Engineer: The target is a copper amine oxidase N-terminal domain-containing protein from Paenibacillus, possibly just one domain of it: MMLKISVNNSALTTDSYPYTETSTNTTYVPIKFISERLGESVSWNRPKQEVTIKSKNSTIVRLTVGSKVAYVNDEEKMMPNTPVMPEFPNQVMVPLRFVSEVLGATINTTTINGTLHVNIKK

The starting antibody Fv, numbered sequentially along each chain: VH: QVQLQQSGGGLVQPGGSMKIFCAASGFPFKFYFIDWVRQSPEKGLEWVAEIEPKGMDYETYYAESVKGRFTITRDDSKSRMSLQMNSLRAEDTGIYYCSGRTRSRSYWGQGTTVTVSS VL: DIQLTQTPLSLPVSLGDQASISCRSSQSLNNSNGYGYLHWYLQKPGQSPKLLIYKVSNRASGVPDRFSGSGSGTDFTLKISSVEAEDLGVYFCSQKYEVTTFGGGTKLEIK

Structure prediction before any mutation:
Amino acid sequence: MMLKISVNNSALTTDSYPYTETSTNTTYVPIKFISERLGESVSWNRPKQEVTIKSKNSTIVRLTVGSKVAYVNDEEKMMPNTPVMPEFPNQVMVPLRFVSEVLGATINTTTINGTLHVNIKK
Amino acid sequence: QVQLQQSGGGLVQPGGSMKIFCAASGFPFKFYFIDWVRQSPEKGLEWVAEIEPKGMDYETYYAESVKGRFTITRDDSKSRMSLQMNSLRAEDTGIYYCSGRTRSRSYWGQGTTVTVSS
Amino acid sequence: DIQLTQTPLSLPVSLGDQASISCRSSQSLNNSNGYGYLHWYLQKPGQSPKLLIYKVSNRASGVPDRFSGSGSGTDFTLKISSVEAEDLGVYFCSQKYEVTTFGGGTKLEIK
């Protein structure tokens, strides 16, 4: 199945390598997608395996690779699946829907001719 | 036909400088963590430096024994990496390996000898 | 820095024997989240090290199933169920929590 992602009508770049995990129906994007396409500040702490996303509206999101637990303004939230660092593209990948929603974005999906279209508005 | 071909190395006096190189082929180099690891009889295997892939902002890490003296770089467009070594000391003597790594894979070069002696 | 201590330093065996190599870390290694902190390498004479086991218990590609890794916390073990001639060499444990460190090595050799 083909996957197409757009943010505020801007299409995904070829360097992003998004994918959908079939067993959980989780769409993954690189953490740089968040900073580049959602305009949020992203930092990575290697010892803790932790991603911190700071939104412009002062929301702070902390995610840990391999953990379903996220913290949104210090409140514990459960993700349907964990952030990962897969063999390919060997970078930190985060669950797109969860991150988009906790950052206040709206996600609409539709399937057209076997292609999954994911439209994110913020 | 994964290959990490090393070059450079040799004899250098204490306080001197040297740059060693590694050229990669046969794997998608730009997605790999890239390391230098050295080996000596006195210390065995000793990690020296790492540079992360572009997706992790090319972040660099150094062993405390080399921090401030060594600089790791990579050129993803040419699948090459290097280690610049300054203010060399006798304890920097050893066989230097370049390595490319993912979660489940580790490719190593053949090694190049660096000897720091007066 | 996390120190890794391997025992024994030398392990003489006969072909076909079971072999067991220990690696102890100076602090607990967190291996619960999919980014392994303890790995095993084999260096055969005249060769560079090769990855054998990653993230405690996962065999690297092409590694025979006679090799197994186990452990948690500070104590880790590599086992070879039946030693073959190609298994001889020096075994290193390694961790990558913050910075990478290696154990001192265990030489597997014929009695």
């Amino acid at each position: 199945m083909m996957l197409k992602i757009s943010v505020n009508n801007s299409a995904l770049t070829t360097d992003s390598y998004p994918y959908t995990e079939t067993s959980t129906n989780t769409t993954y994007v690189p953490i740089k997608f968040i900073s580049e396409r959602l305009g949020e500040s992203v930092s990575w702490n290697r010892p803790k395996q932790e991603v911190t996303i700071k939104s412009k509206n002062s929301t702070i999101v902390r995610l840990t690779v391999g953990s379903k637990v996220a913290y949104v303004n210090d409140e514990e939230k459960m993700m349907p699946n964990t952030p990962v660092m897969p063999e390919f593209p060997n970078q930190v990948m985060v669950p797109l829907r969860f991150v988009s929603e906790v950052l206040g974005a709206t996600i609409n999906t539709t399937t057209i001719n076997g292609t999954l279209h994911v439209n994110i508005k913020k | 036909q994964v290959q990490l071909q090393q070059s450079g190395g040799g004899l250098v006096q204490p306080g001197g400088s040297m740059k060693i190189f590694c050229a990669a082929s046969g794997f998608p180099f730009k997605f790999y963590f890239i390391d230098w690891v050295r080996q000596s009889p006195e210390k065995g295997l000793e990690w020296v430096a790492e540079i992360e892939p572009k997706g992790m902002d090319y972040e660099t890490y150094y062993a405390e024994s080399v921090k401030g003296r060594f600089t790791i770089t990579r050129d993803d467009s040419k699948s090459r990496m290097s280690l610049q070594m300054n203010s060399l000391r006798a304890e920097d003597t050893g066989i230097y390996y370049c390595s490319g790594r993912t979660r489940s894979r580790s490719y190593w070069g053949q090694g190049t000898t660096v000897t720091v002696s007066s | 820095d996390i120190q890794l201590t391997q025992t024994p330093l030398s392990l003489p065996v006969s072909l076909g024997d079971q072999a067991s190599i220990s690696c102890r870390s100076s602090q607990s290694l967190n291996n619960s989240n999919g980014y392994g902190y303890l790995h095993w390498y084999l260096q055969k004479p005249g060769q560079s090290p090769k990855l054998l086991i990653y993230k405690v218990s996962n065999r690297a590609s092409g590694v025979p199933d006679r090799f197994s890794g186990s452990g948690s916390g500070t104590d880790f073990t590599l086992k070879i169920s039946s030693v073959e001639a190609e298994d001889l060499g020096v075994y290193f444990c390694s961790q990558k929590y913050e910075v990478t460190t290696f154990g001192g090595g265990t030489k597997l050799e014929i009695k």

Analyst: All structures and binding effects here are model predictions, so experiments might show something different.

Engineer: Tell me what heavy-chain G55Y does to affinity for the target.

Analyst: Lowers it, by prediction. This CDR-H2 glycine only grazes target K32 and Q91, and with tyrosine the complex can't be modelled reliably. The loop may need glycine's small size or backbone freedom.

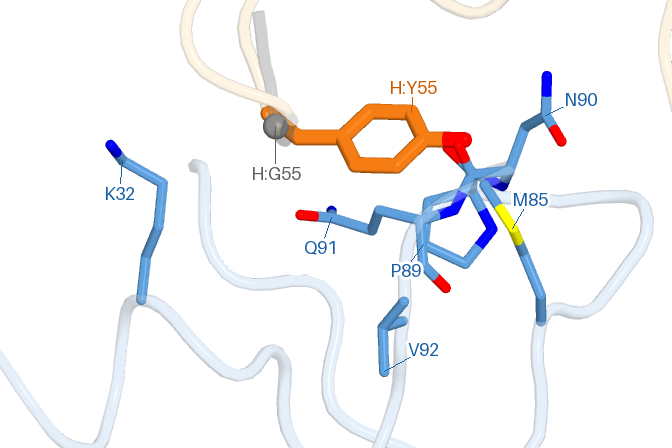
Heavy-chain G55Y overlaid on the reference pose near target K32, N90 and Q91, with the old residue gray, the new one orange and the target blue. These views use one predicted model apiece and draw its polar contacts as dashes; a bond that most other predictions lack is treated as absent in the text.

Engineer: Heavy-chain K54R with light-chain Y35R: keep or toss, binding-wise?

Analyst: Toss; predicted binding worsens. K54 in CDR-H2 brushes target K32, while Y35 in CDR-L1 rests against target Q49 and M85. The mutant's placement is uncertain. Arginine may suit that methionine less than an aromatic ring does, but either mutation could be responsible.

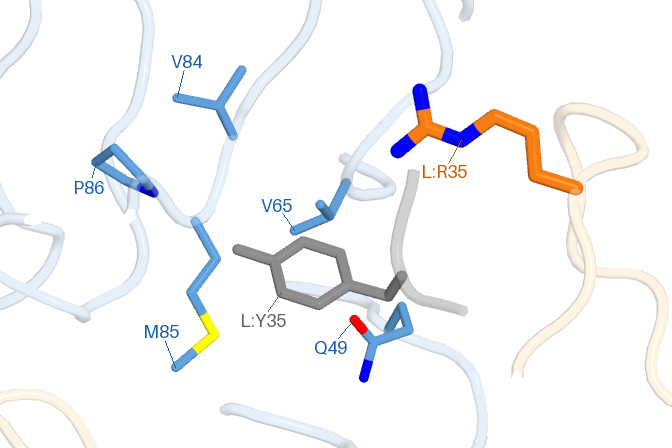
Light-chain Y35R overlaid on the reference pose beside target Q49 and M85.

Engineer: Does heavy-chain R105N make this a weaker binder?

Analyst: Yes, a weaker one in the model. R105 in CDR-H3 forms a salt bridge with target E87, and the mutant has no dependable docking. Asparagine is shorter and neutral, so losing that charge pairing is the likely cost.

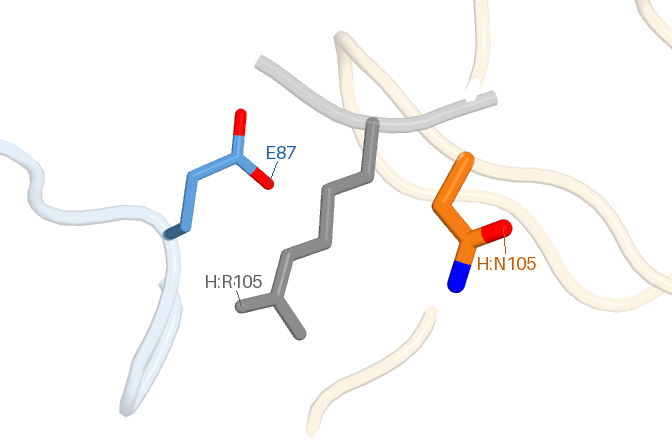
Heavy-chain R105N with target E87.

Engineer: What does heavy-chain F31M do to affinity?

Analyst: It's predicted to lower it. F31 in CDR-H1 nestles against target Y17, F88 and P89, and its backbone hydrogen-bonds to target N90. The methionine's contacts can't be read with confidence. It stays hydrophobic, but this patch of rings probably prefers a flat aromatic partner.

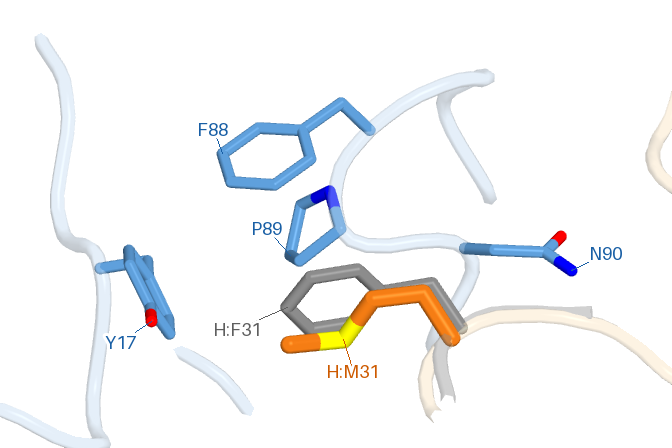
Heavy-chain F31M overlaid on the reference pose among target Y17, F88, P89 and N90.

Engineer: Heavy-chain S104G plus light-chain Y35H: keep or toss?

Analyst: Toss; computed binding drops. S104 in CDR-H3 hydrogen-bonds to target E87 through both backbone and side chain. Glycine removes the hydroxyl and may loosen the loop, while histidine offers target Q49 and M85 a smaller, more polar ring. No trustworthy pose emerges, and I can't divide the blame.

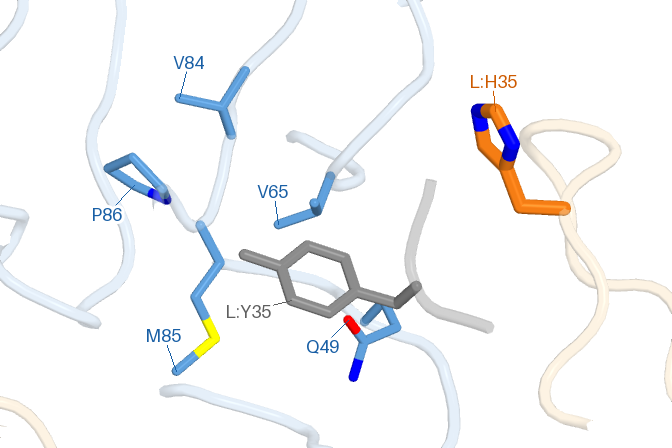
Light-chain Y35H overlaid on the reference pose near target Q49 and M85.

Engineer: I wonder whether light-chain Y37F weakens binding.

Analyst: Not weaker; predicted stronger, in fact, so this becomes the reference. Neither residue at this CDR-L1 position makes lasting contact with the target, and heavy-chain T102 stops leaning on target E87. The contacts don't explain the gain.

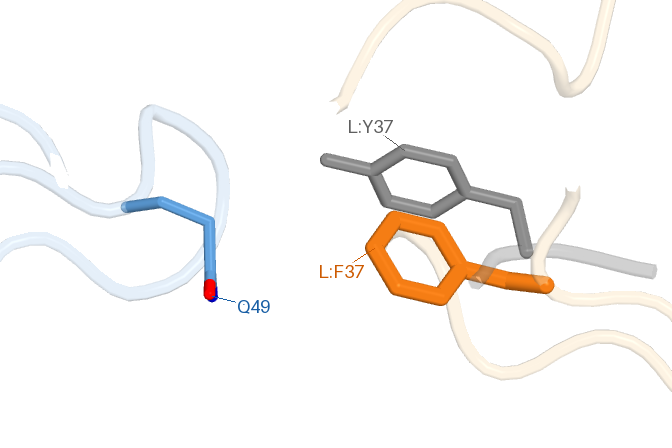
Light-chain Y37F with target Q49.

Engineer: Tell me how heavy-chain G55M affects affinity.

Analyst: It lowers predicted affinity sharply. The glycine skims target I31, K32 and Q91, and methionine leaves the binding mode unresolved. With both a ring and a flexible chain faring poorly here, I infer that there is little room, or that the loop needs a shape only glycine adopts easily.

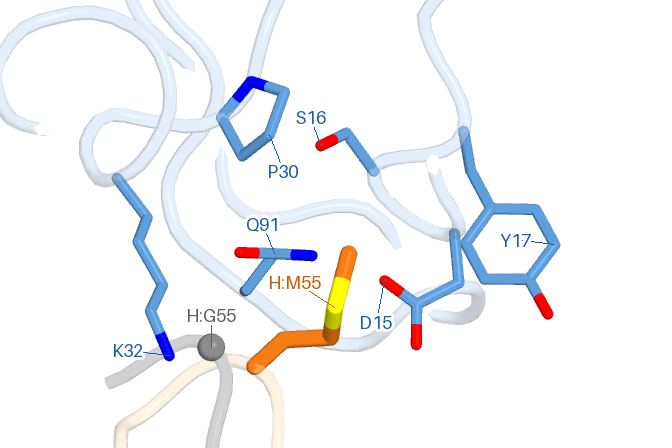
Heavy-chain G55M near target D15, Y17, K32 and Q91.

Engineer: Keep or toss heavy-chain M56T?

Analyst: Toss; modelled binding worsens. M56 in CDR-H2 lies against target W44, M85, Q91 and V92, a largely hydrophobic surface. The mutant can't be placed with any certainty. Threonine is probably too short and polar to cover that patch.

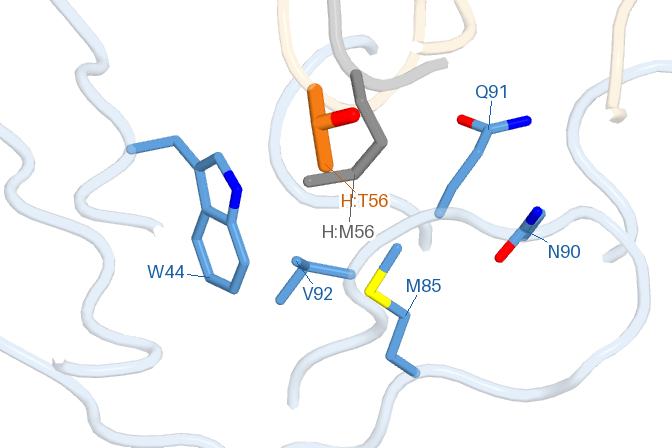
Heavy-chain M56T with target W44, M85, Q91 and V92.

Engineer: Would heavy-chain E52L with light-chain F37S give a weaker binder?

Analyst: No, a stronger one by prediction, and both go into the reference. E52 in CDR-H2 has a salt bridge to target R46, which leucine merely brushes. Light-chain position 37 still has no consistent target contact. Elsewhere, heavy-chain K54 gains a salt bridge to target D15, and heavy-chain Y61 loses its contact with target R46. The loop may be settling differently. Neither mutation can take the credit alone, but the E52 bridge appears dispensable.

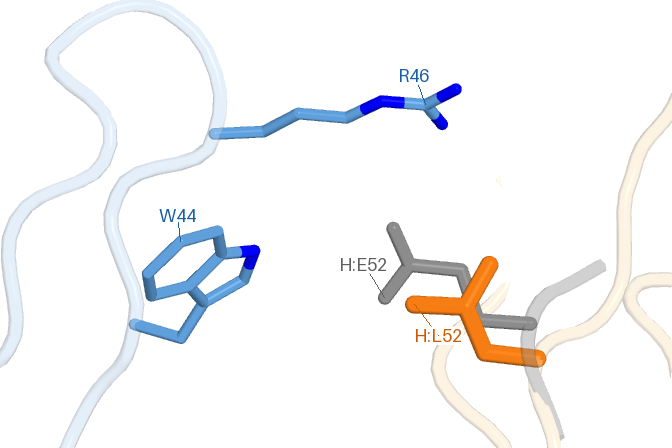
Heavy-chain E52L beside target W44 and R46.

Engineer: What happens to affinity with heavy-chain E50R and M56Y together?

Analyst: The predicted affinity falls steeply. E50 in CDR-H2 forms a salt bridge with target R46, and M56 now covers target I31, W44, Q91 and V92. The mutant yields no credible arrangement. Arginine would turn an attraction to R46 into repulsion, a plausible cause, though tyrosine's added bulk and hydroxyl could contribute.

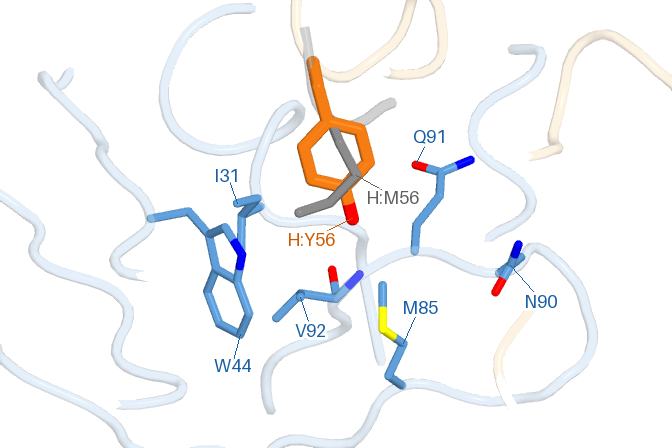
Heavy-chain M56Y overlaid on the reference pose near target I31, W44, Q91 and V92.

Engineer: Heavy-chain P53N: keep or toss, for binding?

Analyst: Keep; predicted binding improves greatly, and this is the new reference. The CDR-H2 proline hardly reaches target N90, whereas asparagine hydrogen-bonds to that residue's backbone. Heavy-chain Y61 also regains contact with target R46, while heavy-chain R103 loses a hydrogen bond to the backbone of target M85. The new polar anchor probably helps, and removing proline's rigidity may too.

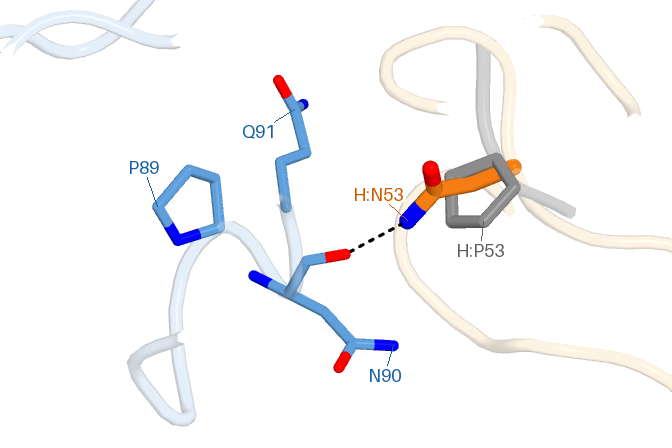
Heavy-chain P53N with target P89, N90 and Q91.

Engineer: I was wondering if heavy-chain Y32H with E50Q weakens binding.

Analyst: Yes, it's predicted to be much weaker. Position 32 in CDR-H1 only grazes target N90 with either residue. Glutamine at 50 still hydrogen-bonds to target R46, but the salt bridge is gone. Among other shifts, heavy-chain S104 loses its backbone bond to target E87, T102 leaves target N90, and D57 comes close to the like-charged target E36. Losing E50's charge could well matter, but the histidine may share responsibility.

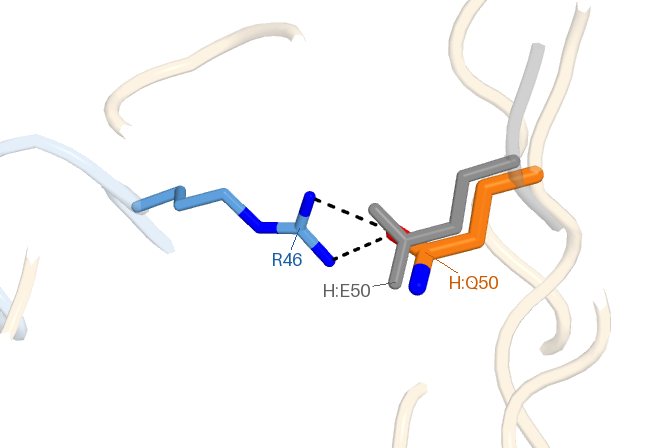
Heavy-chain E50Q facing target R46.

Engineer: Tell me what heavy-chain Y32R does to affinity.

Analyst: Lowers it greatly, in the model. Arginine trades tyrosine's faint touch on target N90 for a hydrogen bond to the backbone of target E87. However, heavy-chain F33 loses contact with target M85, T102 again leaves target N90, and D57 again nears target E36. Since some of these shifts also accompany the histidine mutant, I suspect the tyrosine supports the surrounding loops. A new hydrogen bond needn't repay that disturbance.

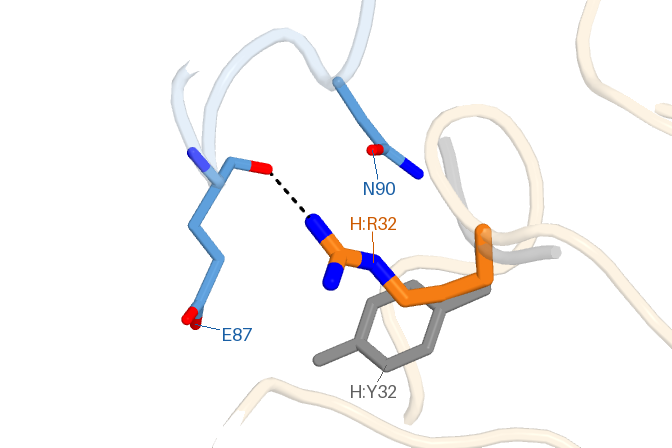
Heavy-chain Y32R with target E87 and N90.

Engineer: Is heavy-chain M56F a keep or a toss?

Analyst: Either. Predicted binding is about the same, so the reference retains methionine. Phenylalanine still covers target W44, Q91 and V92, exchanging I31 for M85. Elsewhere, heavy-chain T102 settles against target E87, but F33 loses target M85, R105 loses its salt bridge to target E87, and D57 approaches target E36. Gains and losses may cancel, and the patch seems to accept either large hydrophobic side chain.

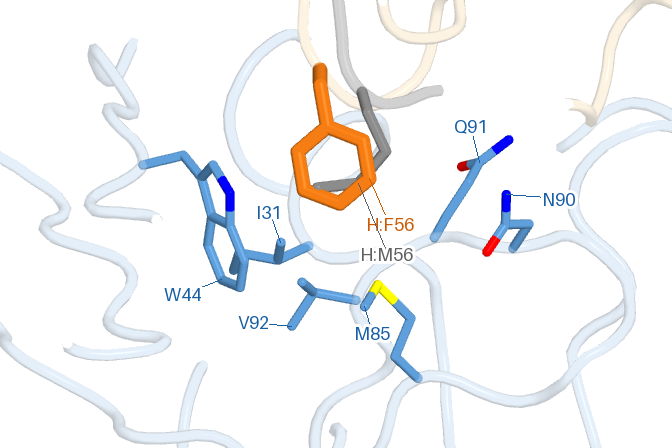
Heavy-chain M56F among target I31, W44, M85, Q91 and V92.

Engineer: Might heavy-chain T102Y make it a weaker binder?

Analyst: Yes, weaker by prediction, so the reference stands. T102 in CDR-H3 hydrogen-bonds to target E87 and touches N90. Tyrosine instead lies against target E87 and F88, without that bond. Heavy-chain S104 also loses its hydrogen bonds to target E87, although light-chain K55 gains a salt bridge there. The ring probably disrupts a polar network that small hydroxyl side chains serve better.

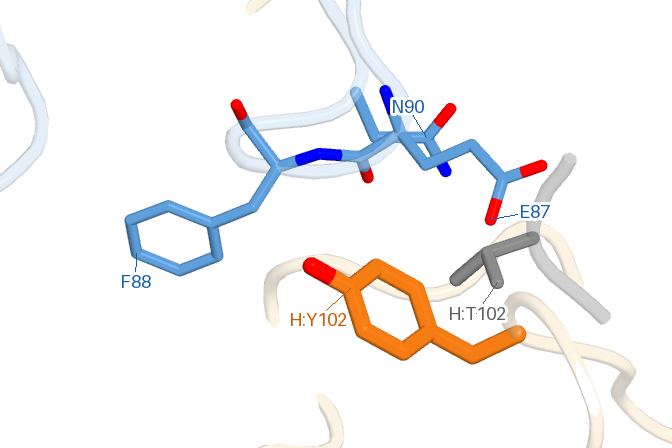
Heavy-chain T102Y with target E87, F88 and N90.

Engineer: Which design comes out best overall?

Analyst: The one with heavy-chain E52L and P53N and light-chain Y37S, reached by way of Y37F. Its modelled interface is confident, and its predicted binding is far better than the starting design's.

Its sequence is: VH: QVQLQQSGGGLVQPGGSMKIFCAASGFPFKFYFIDWVRQSPEKGLEWVAEILNKGMDYETYYAESVKGRFTITRDDSKSRMSLQMNSLRAEDTGIYYCSGRTRSRSYWGQGTTVTVSS VL: DIQLTQTPLSLPVSLGDQASISCRSSQSLNNSNGYGSLHWYLQKPGQSPKLLIYKVSNRASGVPDRFSGSGSGTDFTLKISSVEAEDLGVYFCSQKYEVTTFGGGTKLEIK

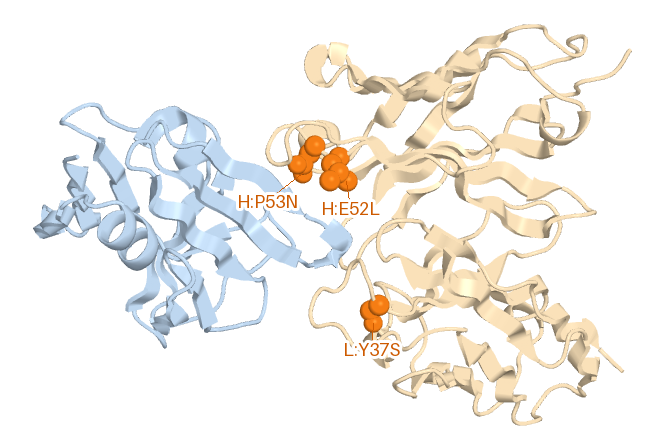
The whole final complex, with the target pale blue, the binder pale orange and side chains that differ from the start as orange spheres.

Engineer: So what does this target want from a binder?

Analyst: The predictions favor a close fit around the target loop from M85 to V92, mostly supplied by the heavy chain. That means aromatic F31 against target Y17, F88 and P89, F33 against target M85 and N90, and N53 bonding to the backbone of target N90. Heavy-chain position 56 suits a large hydrophobic residue, methionine or phenylalanine, over target W44 and V92.

They also favor complementary polar groups. Heavy-chain T102 and S104 offer small hydroxyl side chains to target E87, with R103 and R105 supplying positive charge. Acidic heavy-chain E50 and D57 pair with target R46 and K32, respectively. At the edge, light-chain N33 meets target Q49, and light-chain Y97 and E98 meet target P47.

On the heavy chain, the predictions argue against bulk at G55 or T102, a short polar residue at 56, and giving up F31, Y32 or R105. Removing E50's charge also looks risky, though that evidence comes only from paired mutations. Contacts alone are an incomplete guide: heavy-chain G55 and Y32 scarcely meet the target, yet replacing either can cost a great deal of predicted affinity.